# Supplementary Note: Sequence Variants of a Minibinder Against an Insect Lipocalin-Family Protein

The target is a lipocalin/cytosolic fatty-acid binding domain-containing protein from Phasmatodea.

Target sequence: MCPYLCGEGFQGLWYELRRQPNAFEPDSVCVTGDVAVTPQGGLTIVNRWYNTVSSQHVLLNGVLRRANNDSQDGRLIVKFTNTNTDVEYSVLGTDYDNYLVVWSCWASSVVNGVPQYTGYSWVLGRNKVLSQEALDAVSSIETSHNIDRTLYEDTRHDNCPINSST

Starting binder sequence: KIKMTFYIDKNGELNMKASDEQKKLLRKELHKQLTEEPGIEMDAESLTDSQLAKMIKRYLPMLKPFLENN

This is the structural model for those sequences.
Amino acid sequence: MCPYLCGEGFQGLWYELRRQPNAFEPDSVCVTGDVAVTPQGGLTIVNRWYNTVSSQHVLLNGVLRRANNDSQDGRLIVKFTNTNTDVEYSVLGTDYDNYLVVWSCWASSVVNGVPQYTGYSWVLGRNKVLSQEALDAVSSIETSHNIDRTLYEDTRHDNCPINSST
Amino acid sequence: KIKMTFYIDKNGELNMKASDEQKKLLRKELHKQLTEEPGIEMDAESLTDSQLAKMIKRYLPMLKPFLENN
């Protein structure tokens, strides 16, 4: 077993299977993340999706690092290309070969000068359909972290528009 | 500074009322906000008026400071 968070284990393609609705990917279908190892041993991610409102293929690129190099606690820092802001993500659980459960907390509003934060969760898979064993593991992780599963929307992956520039 | 109004047309689709100048500014600002935070690469300049209205509604919290005087 990888002792908590194994960088090389994330390599390759992940399908977003479910998401809690958020302001970052509304109306998005066919959502994937492709993780690669850099020559320096870091991780990059290329997120791709189709936006059904704009009728466009969309990219979101980033570089990943552990939030604490001396810790295996599942927290990642993602810096998206051409931004000045780091975003913290938590890997709540994964078997690397089938499923991945991720959570992140984002500022969603300001009330009386105080930022209000909202948590969002995603479930990703190596395949578009998870086995029953993987589904049970994901359910256990969601329950143990008090994830509100009623908020999830399934991410559509059928009949994906072809992007000739990918 | 940017003035516009949402409405639902007779076909039930979200649409917007704004001058051509205001629509151009809205496309530019939406493109800027998406590409700078969170770095989303989408061409907001090519949106139709209906697509623009829908996108602005979806990203309203991010755009709100620019729809009135900043």
């Amino acid at each position: 077993m990888c002792p908590y968070l194994c960088g090389e284990g994330f390599q390759g393609l992940w399908y977003e299977l479910r998401r809690q609705p958020n302001a970052f990917e509304p109306d998005s279908v066919c959502v994937t993340g492709d993780v690669a190892v850099t020559p320096q041993g870091g991780l990059t991610i290329v997120n791709r999706w189709y936006n059904t409102v704009s009728s466009q293929h969309v990219l979101l690129n980033g570089v990943l690092r552990r939030a604490n190099n001396d810790s295996q606690d599942g927290r990642l820092i993602v810096k998206f290309t051409n931004t000045n802001t780091d975003v913290e993500y938590s890997v709540l659980g994964t078997d690397y070969d089938n499923y991945l459960v991720v959570w992140s907390c984002w500022a969603s509003s300001v009330v009386n000068g105080v930022p209000q934060y909202t948590g969002y969760s995603w479930v990703l898979g190596r395949n578009k359909v998870l086995s029953q064993e993987a589904l049970d593991a994901v359910s256990s992780i969601e329950t143990s972290h008090n994830i509100d599963r009623t908020l999830y929307e399934d991410t559509r992956h059928d009949n994906c528009p072809i992007n000739s520039s990918t | 500074k940017i003035k516009m109004t949402f409405y639902i047309d007779k076909n039930g689709e979200l649409n917007m009322k704004a001058s051509d100048e205001q629509k151009k500014l809205l496309r530019k600002e939406l493109h800027k906000q998406l590409t700078e935070e969170p770095g989303i690469e989408m061409d907001a300049e090519s949106l139709t008026d209906s697509q623009l209205a829908k996108m602005i509604k979806r990203y309203l919290p991010m755009l709100k400071p620019f729809l009135e005087n900043n």

Every structure and every outcome described below was computed, not measured.

## G39->A + M55->I

This variant replaced G39, in strand 3 of the binder, and M55, in helix 2. It scored far below the working design, which at this point was the starting sequence. G39 had only grazed L59, L60, T81 and T83 of the target, while M55 had rested against target V53. With both replacements in place, the prediction no longer settled on a docked arrangement, so no new contacts can be read. One plausible reason is that the strand runs so close to the target at G39 that even a methyl group is unwelcome, but the pair was not separated. The starting design was kept.

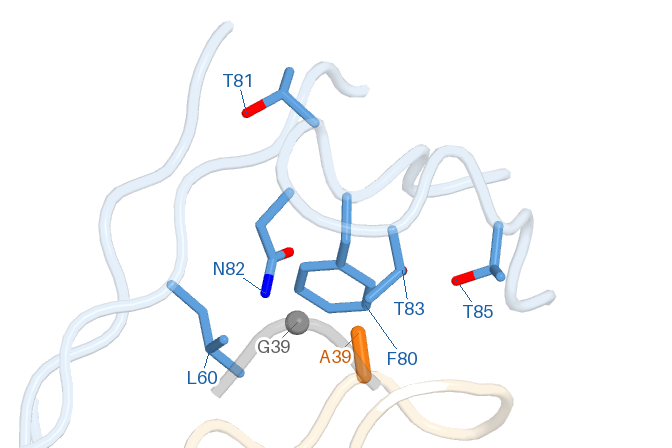
Close-up of G39->A, with the old side chain in gray, the new one in orange and target residues L60, F80, T81, N82, T83 and T85 in blue. The close-ups each come from a single predicted structure, whose polar contacts are dashed; a bond that most other predictions lack is treated as absent in the text.

## E36->T + S46->Q

Here E36, in helix 1, became threonine, and S46, in a loop, became glutamine. The pair was predicted to weaken binding sharply. In the working design E36 lightly touched target N82 and T83, and S46 formed a hydrogen bond to target Q56. The variant gave no reliable placement on the target. Glutamine is polar like serine but longer, so it may not have fitted the same space beside Q56; E36->T could equally have contributed. The starting design remained the working design.

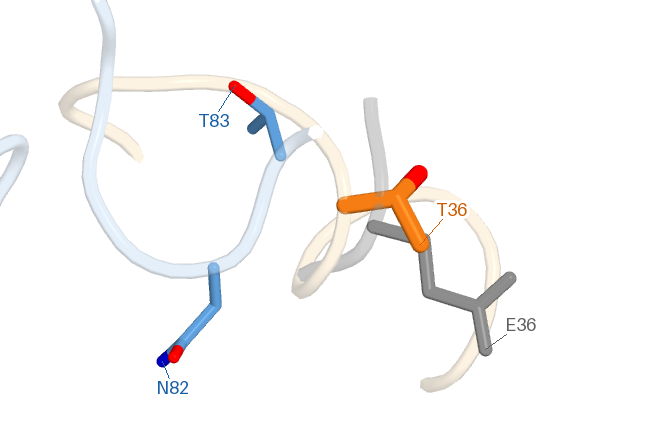
Close-up of E36->T, laid onto the earlier design's pose, with target residues N82 and T83.

## E36->K

A single replacement put lysine at binder position 36, reversing the charge of the side chain. The variant scored far below the working design. E36 had made only slight contact with target N82 and T83, both uncharged, and the lysine version could not be docked with any certainty. The contacts do not explain so large a drop: no charge pair with the target was there to lose. The starting design was carried forward again.

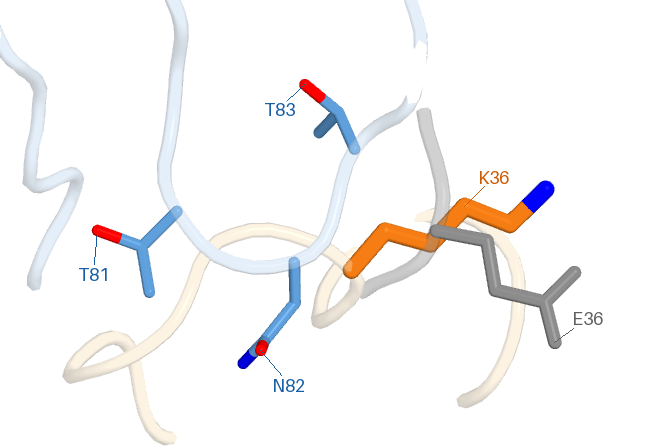
Close-up of E36->K, laid onto the earlier design's pose, with target residues T81, N82 and T83.

## L47->M + Y59->F

This variant changed L47, in a binder loop, to methionine and Y59, in helix 2, to phenylalanine. Its predicted binding was much weaker than that of the working design. L47 had lain against target S54, and Y59 against target P26. Both replacements are conservative: one swaps two flexible hydrophobic side chains, and the other removes only a hydroxyl group. Even so, the model lost its firm placement on the target. The listed contacts do not account for the size of the loss, nor do they show which replacement mattered more. The working design did not change.

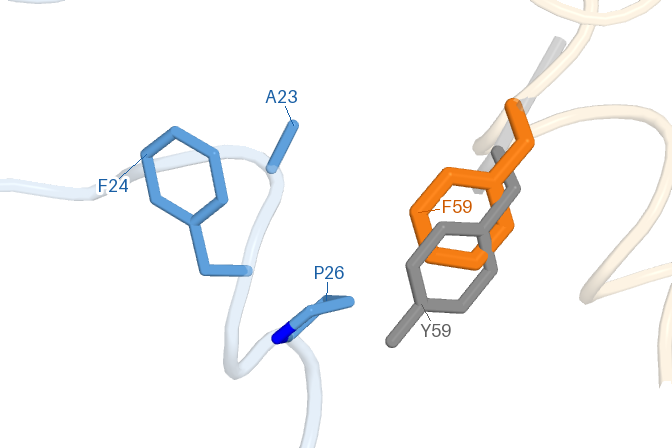
Close-up of Y59->F, laid onto the earlier design's pose, with target residues A23, F24 and P26.

## E36->H

Position 36 in helix 1 was next changed to histidine, with nothing else altered. Again the score fell far below that of the working design. The original glutamate had brushed target N82 and T83; with histidine, the prediction offered no dependable pose from which to read a replacement contact. Histidine is polar and could in principle suit such neighbours, so the contacts leave this result unexplained. The starting design stayed in place.

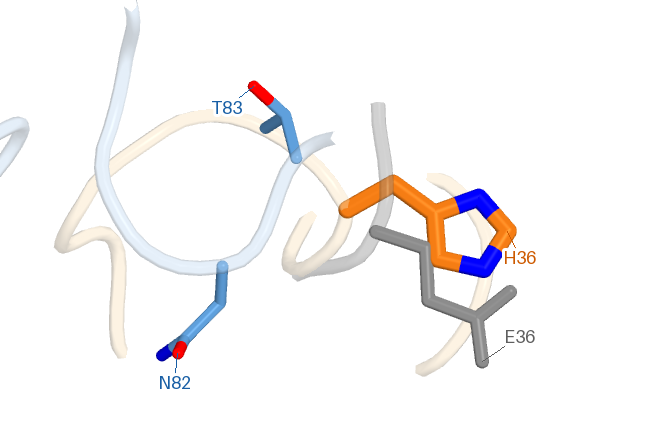
Close-up of E36->H, laid onto the earlier design's pose, with target residues N82 and T83.

## E36->Q + E41->V

This variant combined glutamine at position 36 with valine at position 41, in strand 3. It was predicted to bind far more weakly than the working design. E41 had been a busy residue: its backbone paired with the backbone of target L59, its side chain lay against L59, and it hydrogen-bonded to target N61. The variant had no trustworthy docked arrangement. Valine cannot offer a polar side chain to N61, which probably hurt, although the change at position 36 came with it. The starting design was retained.

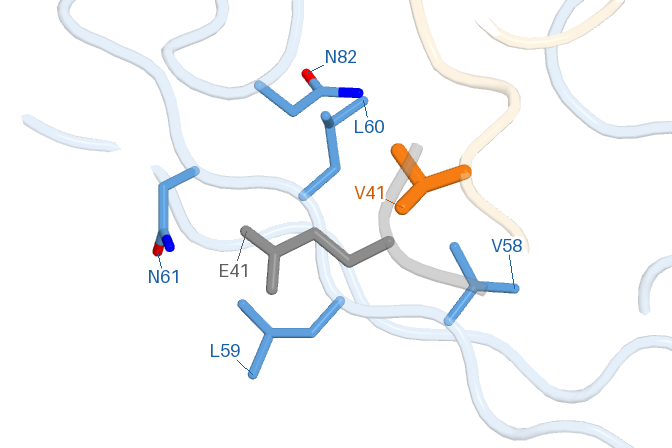
Close-up of E41->V, with target residues V58, L59, L60, N61 and N82.

## P65->E

A lone replacement exchanged P65, near the end of helix 2, for glutamate. It was predicted to strengthen binding, and it became the new working design. P65 had made no steady contact with the target, and E65 only skimmed target V110. Elsewhere, the hydrogen bond from S46 to target Q56 disappeared from the model. The interface therefore does not explain the gain. Glutamate is more at home in a helix than proline, so the benefit may have come from the binder's own fold.

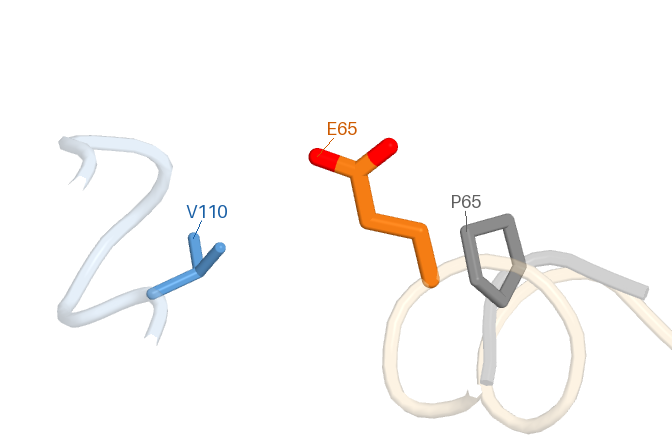
Close-up of P65->E, with target residue V110.

## P38->M + I40->L

Two hydrophobic replacements were added to the P65->E design: methionine for P38, in helix 1, and leucine for I40, in strand 3. Together they scored far above it, and the variant became the working design. P38 had only touched the edges of target F24, L60, F80 and T83, whereas M38 lay firmly against A23 and F24. I40 had rested on F24 and W49; L40 kept W49 and added V58 and L60. Binder Y59 also gained a hydrogen bond to the backbone of target A23. The likely reason is broader hydrophobic contact, with the credit shared between the two replacements.

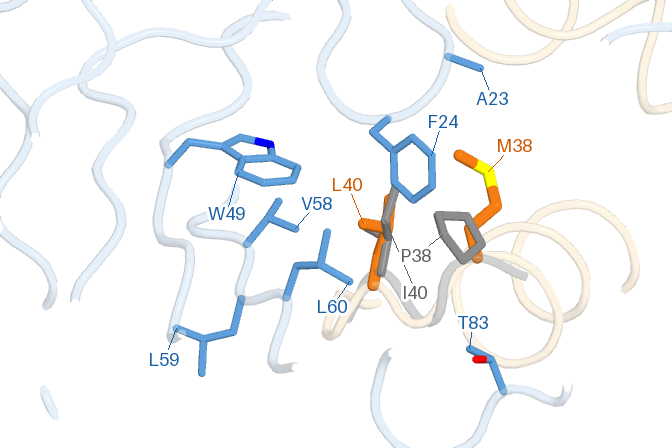
Close-up of P38->M and I40->L, with target residues A23, F24, W49, V58, L59, L60 and T83.

## E37->Y + L40->I

This variant placed tyrosine at position 37, in helix 1, and returned position 40 to isoleucine. It scored below the working design, a plain loss rather than a collapse. E37 had barely met target T83 and T85, and Y37 reached only T83. I40 went back to F24 and W49, giving up V58 and L60. Binder M42 gained contact with target N51, while Y59 no longer lay against A23. The lost hydrophobic contacts at V58 and L60 may explain part of the decline, but the tyrosine cannot be excluded. The working design kept E37 and L40.

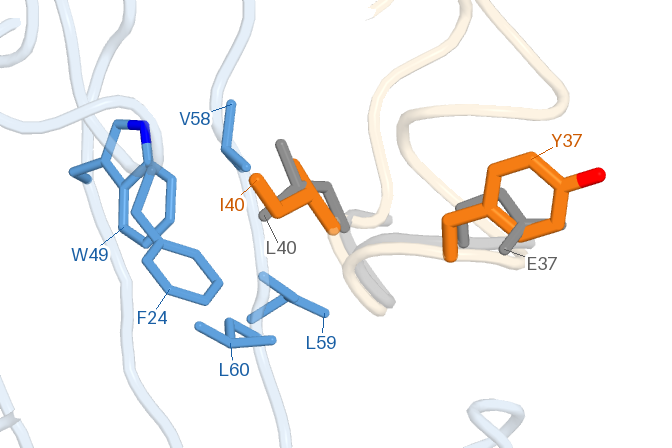
Close-up of E37->Y and L40->I, with target residues F24, W49, V58, L59 and L60.

## K54->W

Tryptophan replaced K54, in helix 2, as the only change. Predicted binding was far weaker than in the working design. Both the old and the new side chain lay against target V53, so the local contact survived. The losses were elsewhere: M38 let go of A23, M42 let go of V58, and Y59 lost its hydrogen bond to the backbone of A23. The bulk of tryptophan may have disturbed how the rest of the binder sat. Lysine was kept at position 54.

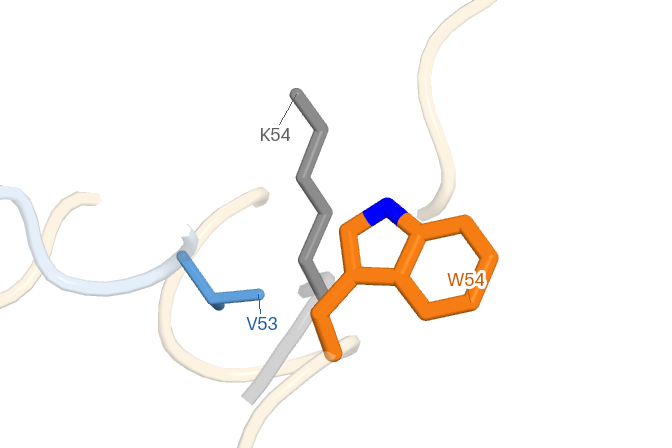
Close-up of K54->W, with target residue V53.

## E36->V + R58->G

This variant joined valine at position 36 with glycine at position 58, in helix 2. It scored far below the working design. V36 touched N82 and T83 as lightly as E36 had. R58, by contrast, had lain against target P26 and formed a salt bridge with target D27; G58 merely grazed P26. M38 lost A23 and M42 lost V58, while the hydrogen bond of Y59 moved from the backbone of A23 to that of F24. New contacts from M55 to S54 and from M62 to A23 did not make up the difference. The missing charge pair with D27 is a likely cause, though not an isolated one. The working design stood.

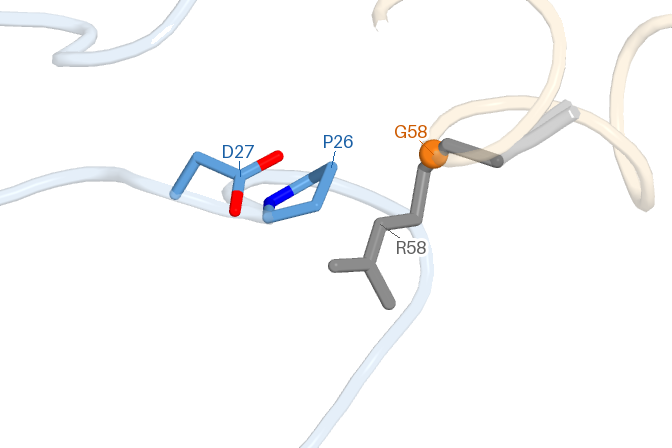
Close-up of R58->G, with target residues P26 and D27.

## E36->L

Leucine was then tested alone at position 36. The variant scored level with the working design, with no meaningful difference in predicted binding. Like E36, L36 made only faint contact with target N82 and T83. M55 gained contact with target S54, and Q51 lost its hydrogen bond to the backbone of V53. The slight contact at position 36 may be why this swap changed so little. With no advantage shown, the working design was not replaced.

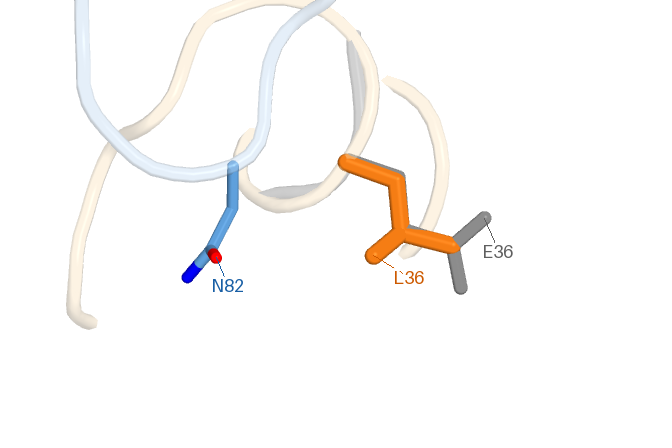
Close-up of E36->L, with target residue N82.

## G39->M + Q51->V

Here methionine replaced G39, in strand 3, and valine replaced Q51, in helix 2. Binding was predicted to be far weaker than for the working design. G39 had sat lightly beside target L59, L60, T81 and T83. The side chain of Q51 had hydrogen-bonded to the backbone of target V53 and S54 and also lain against S54. The variant left the binder without a settled position. Valine cannot form the hydrogen bonds that glutamine made, a probable cost, but the added bulk at position 39 may have contributed as well. Both original residues were retained.

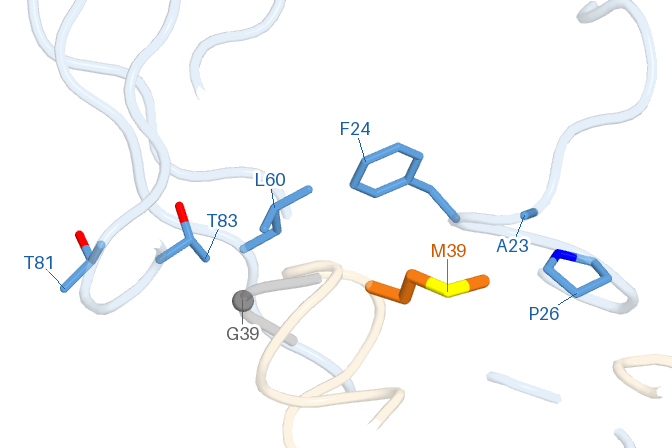
Close-up of G39->M, laid onto the earlier design's pose, with target residues A23, F24, P26, L60, T81 and T83.

## M38->F + Y59->K

This variant put phenylalanine at position 38 and lysine at position 59. It was predicted to weaken binding, though less drastically than many other variants. F38 held the contacts of M38 with target A23 and F24 and added W106. K59 only grazed A23, whereas Y59 had lain against A23 and P26 and hydrogen-bonded to the backbone of A23. The loss of tyrosine's aromatic surface is a reasonable explanation, since position 38 lost no contacts, but the two effects were not separated. M38 and Y59 stayed.

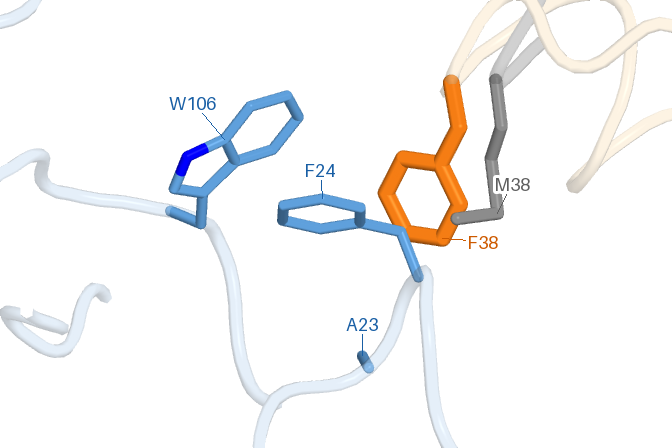
Close-up of M38->F, with target residues A23, F24 and W106.

## L40->W + R58->K

Tryptophan at position 40 was paired with lysine at position 58. The variant scored far below the working design. W40 lay against P26, W49 and V58 but gave up L60. K58 preserved the salt bridge with target D27 but not the contact with P26. L47 gained Q56 and M55 gained S54, while M38 lost A23, M42 lost V58, and Q51 lost its hydrogen bond to the backbone of V53. Tryptophan was perhaps too large for the space that leucine filled; keeping the positive charge at position 58 was not enough to rescue the pair. The working design was unchanged.

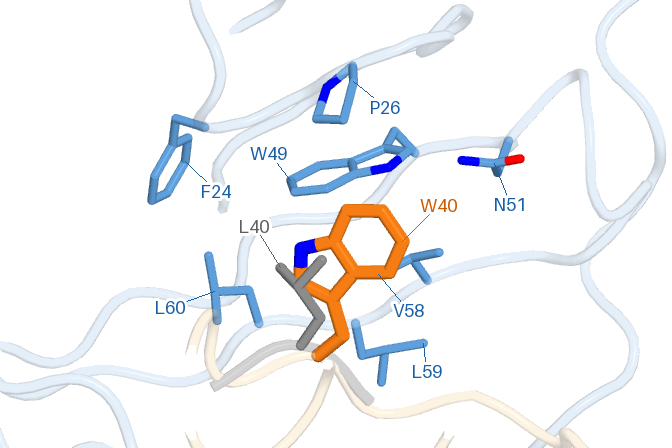
Close-up of L40->W, with target residues F24, P26, W49, N51, V58, L59 and L60.

## M38->V + E41->A

Valine replaced M38 and alanine replaced E41. Predicted binding fell far below that of the working design. M38 had covered target A23 and F24; E41 had paired with L59 through its backbone, lain against it, and hydrogen-bonded to N61. No docked arrangement could be relied on for the variant. Both new side chains are smaller, and alanine cannot replace the polar contact with N61, so reduced contact is a plausible cause. How much each replacement cost is unknown. The working design was left as it stood.

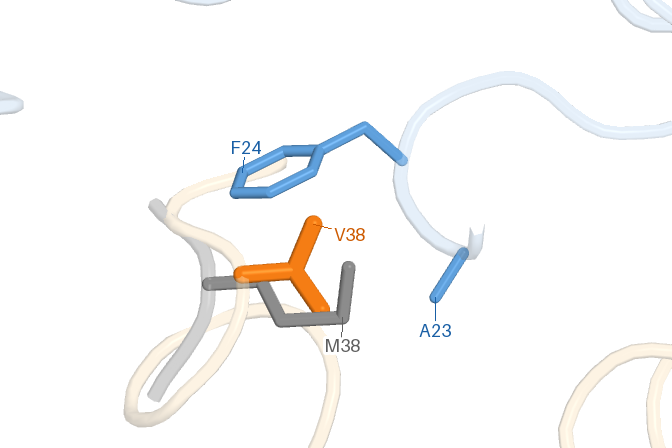
Close-up of M38->V, laid onto the earlier design's pose, with target residues A23 and F24.

## Final design

The best design overall carried P65->E, P38->M and I40->L, and scored far above the starting sequence.

Final binder sequence: KIKMTFYIDKNGELNMKASDEQKKLLRKELHKQLTEEMGLEMDAESLTDSQLAKMIKRYLPMLKEFLENN

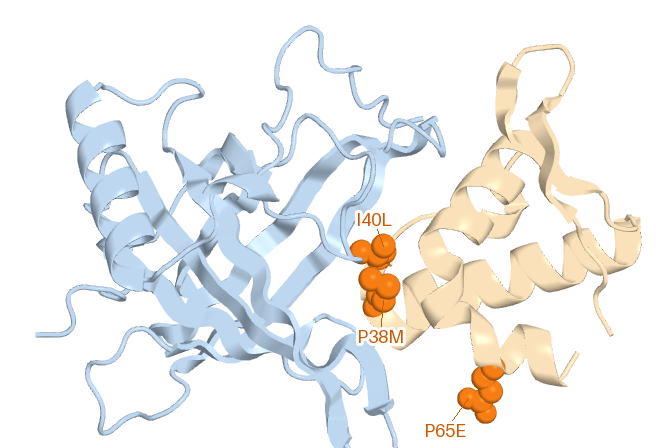
The whole final complex, with the target in pale blue, the binder in pale orange and the side chains that differ from the start as orange spheres.

## What this target wants from a binder

The predictions favor a hydrophobic centre framed by specific polar contacts. At position 38, methionine suits target A23 and F24. At position 40, leucine suits W49, V58 and L60; isoleucine and tryptophan both appeared in weaker variants, though never as the only change from the design that carried leucine. Y59 should probably stay tyrosine, since it covers A23 and P26 and hydrogen-bonds to the backbone of A23. Phenylalanine and lysine there both accompanied losses, each alongside a second replacement.

Around that centre, E41 serves L59 and N61, Q51 holds the backbone of V53 and S54, and R58 combines contact with P26 and a salt bridge to D27. Uncharged replacements at 41 and 58, and valine at 51, all came with large predicted losses, but always in pairs. Lysine at 58 kept the salt bridge, yet its variant also fell. In the final model D43, through its backbone, and S46 both hydrogen-bond to Q56.

The clearest warning is against tryptophan at position 54, which was tested alone. Side chains at position 39 are also best avoided: alanine and methionine both came with steep losses, though never alone. Position 36 is harder to read. Lysine and histidine failed there in the starting design, while leucine was neutral in the improved one, so glutamate remains a sound default without a clear contact to justify it. Finally, P65->E suggests that a replacement barely touching the target can still help, perhaps by suiting the binder's own helix.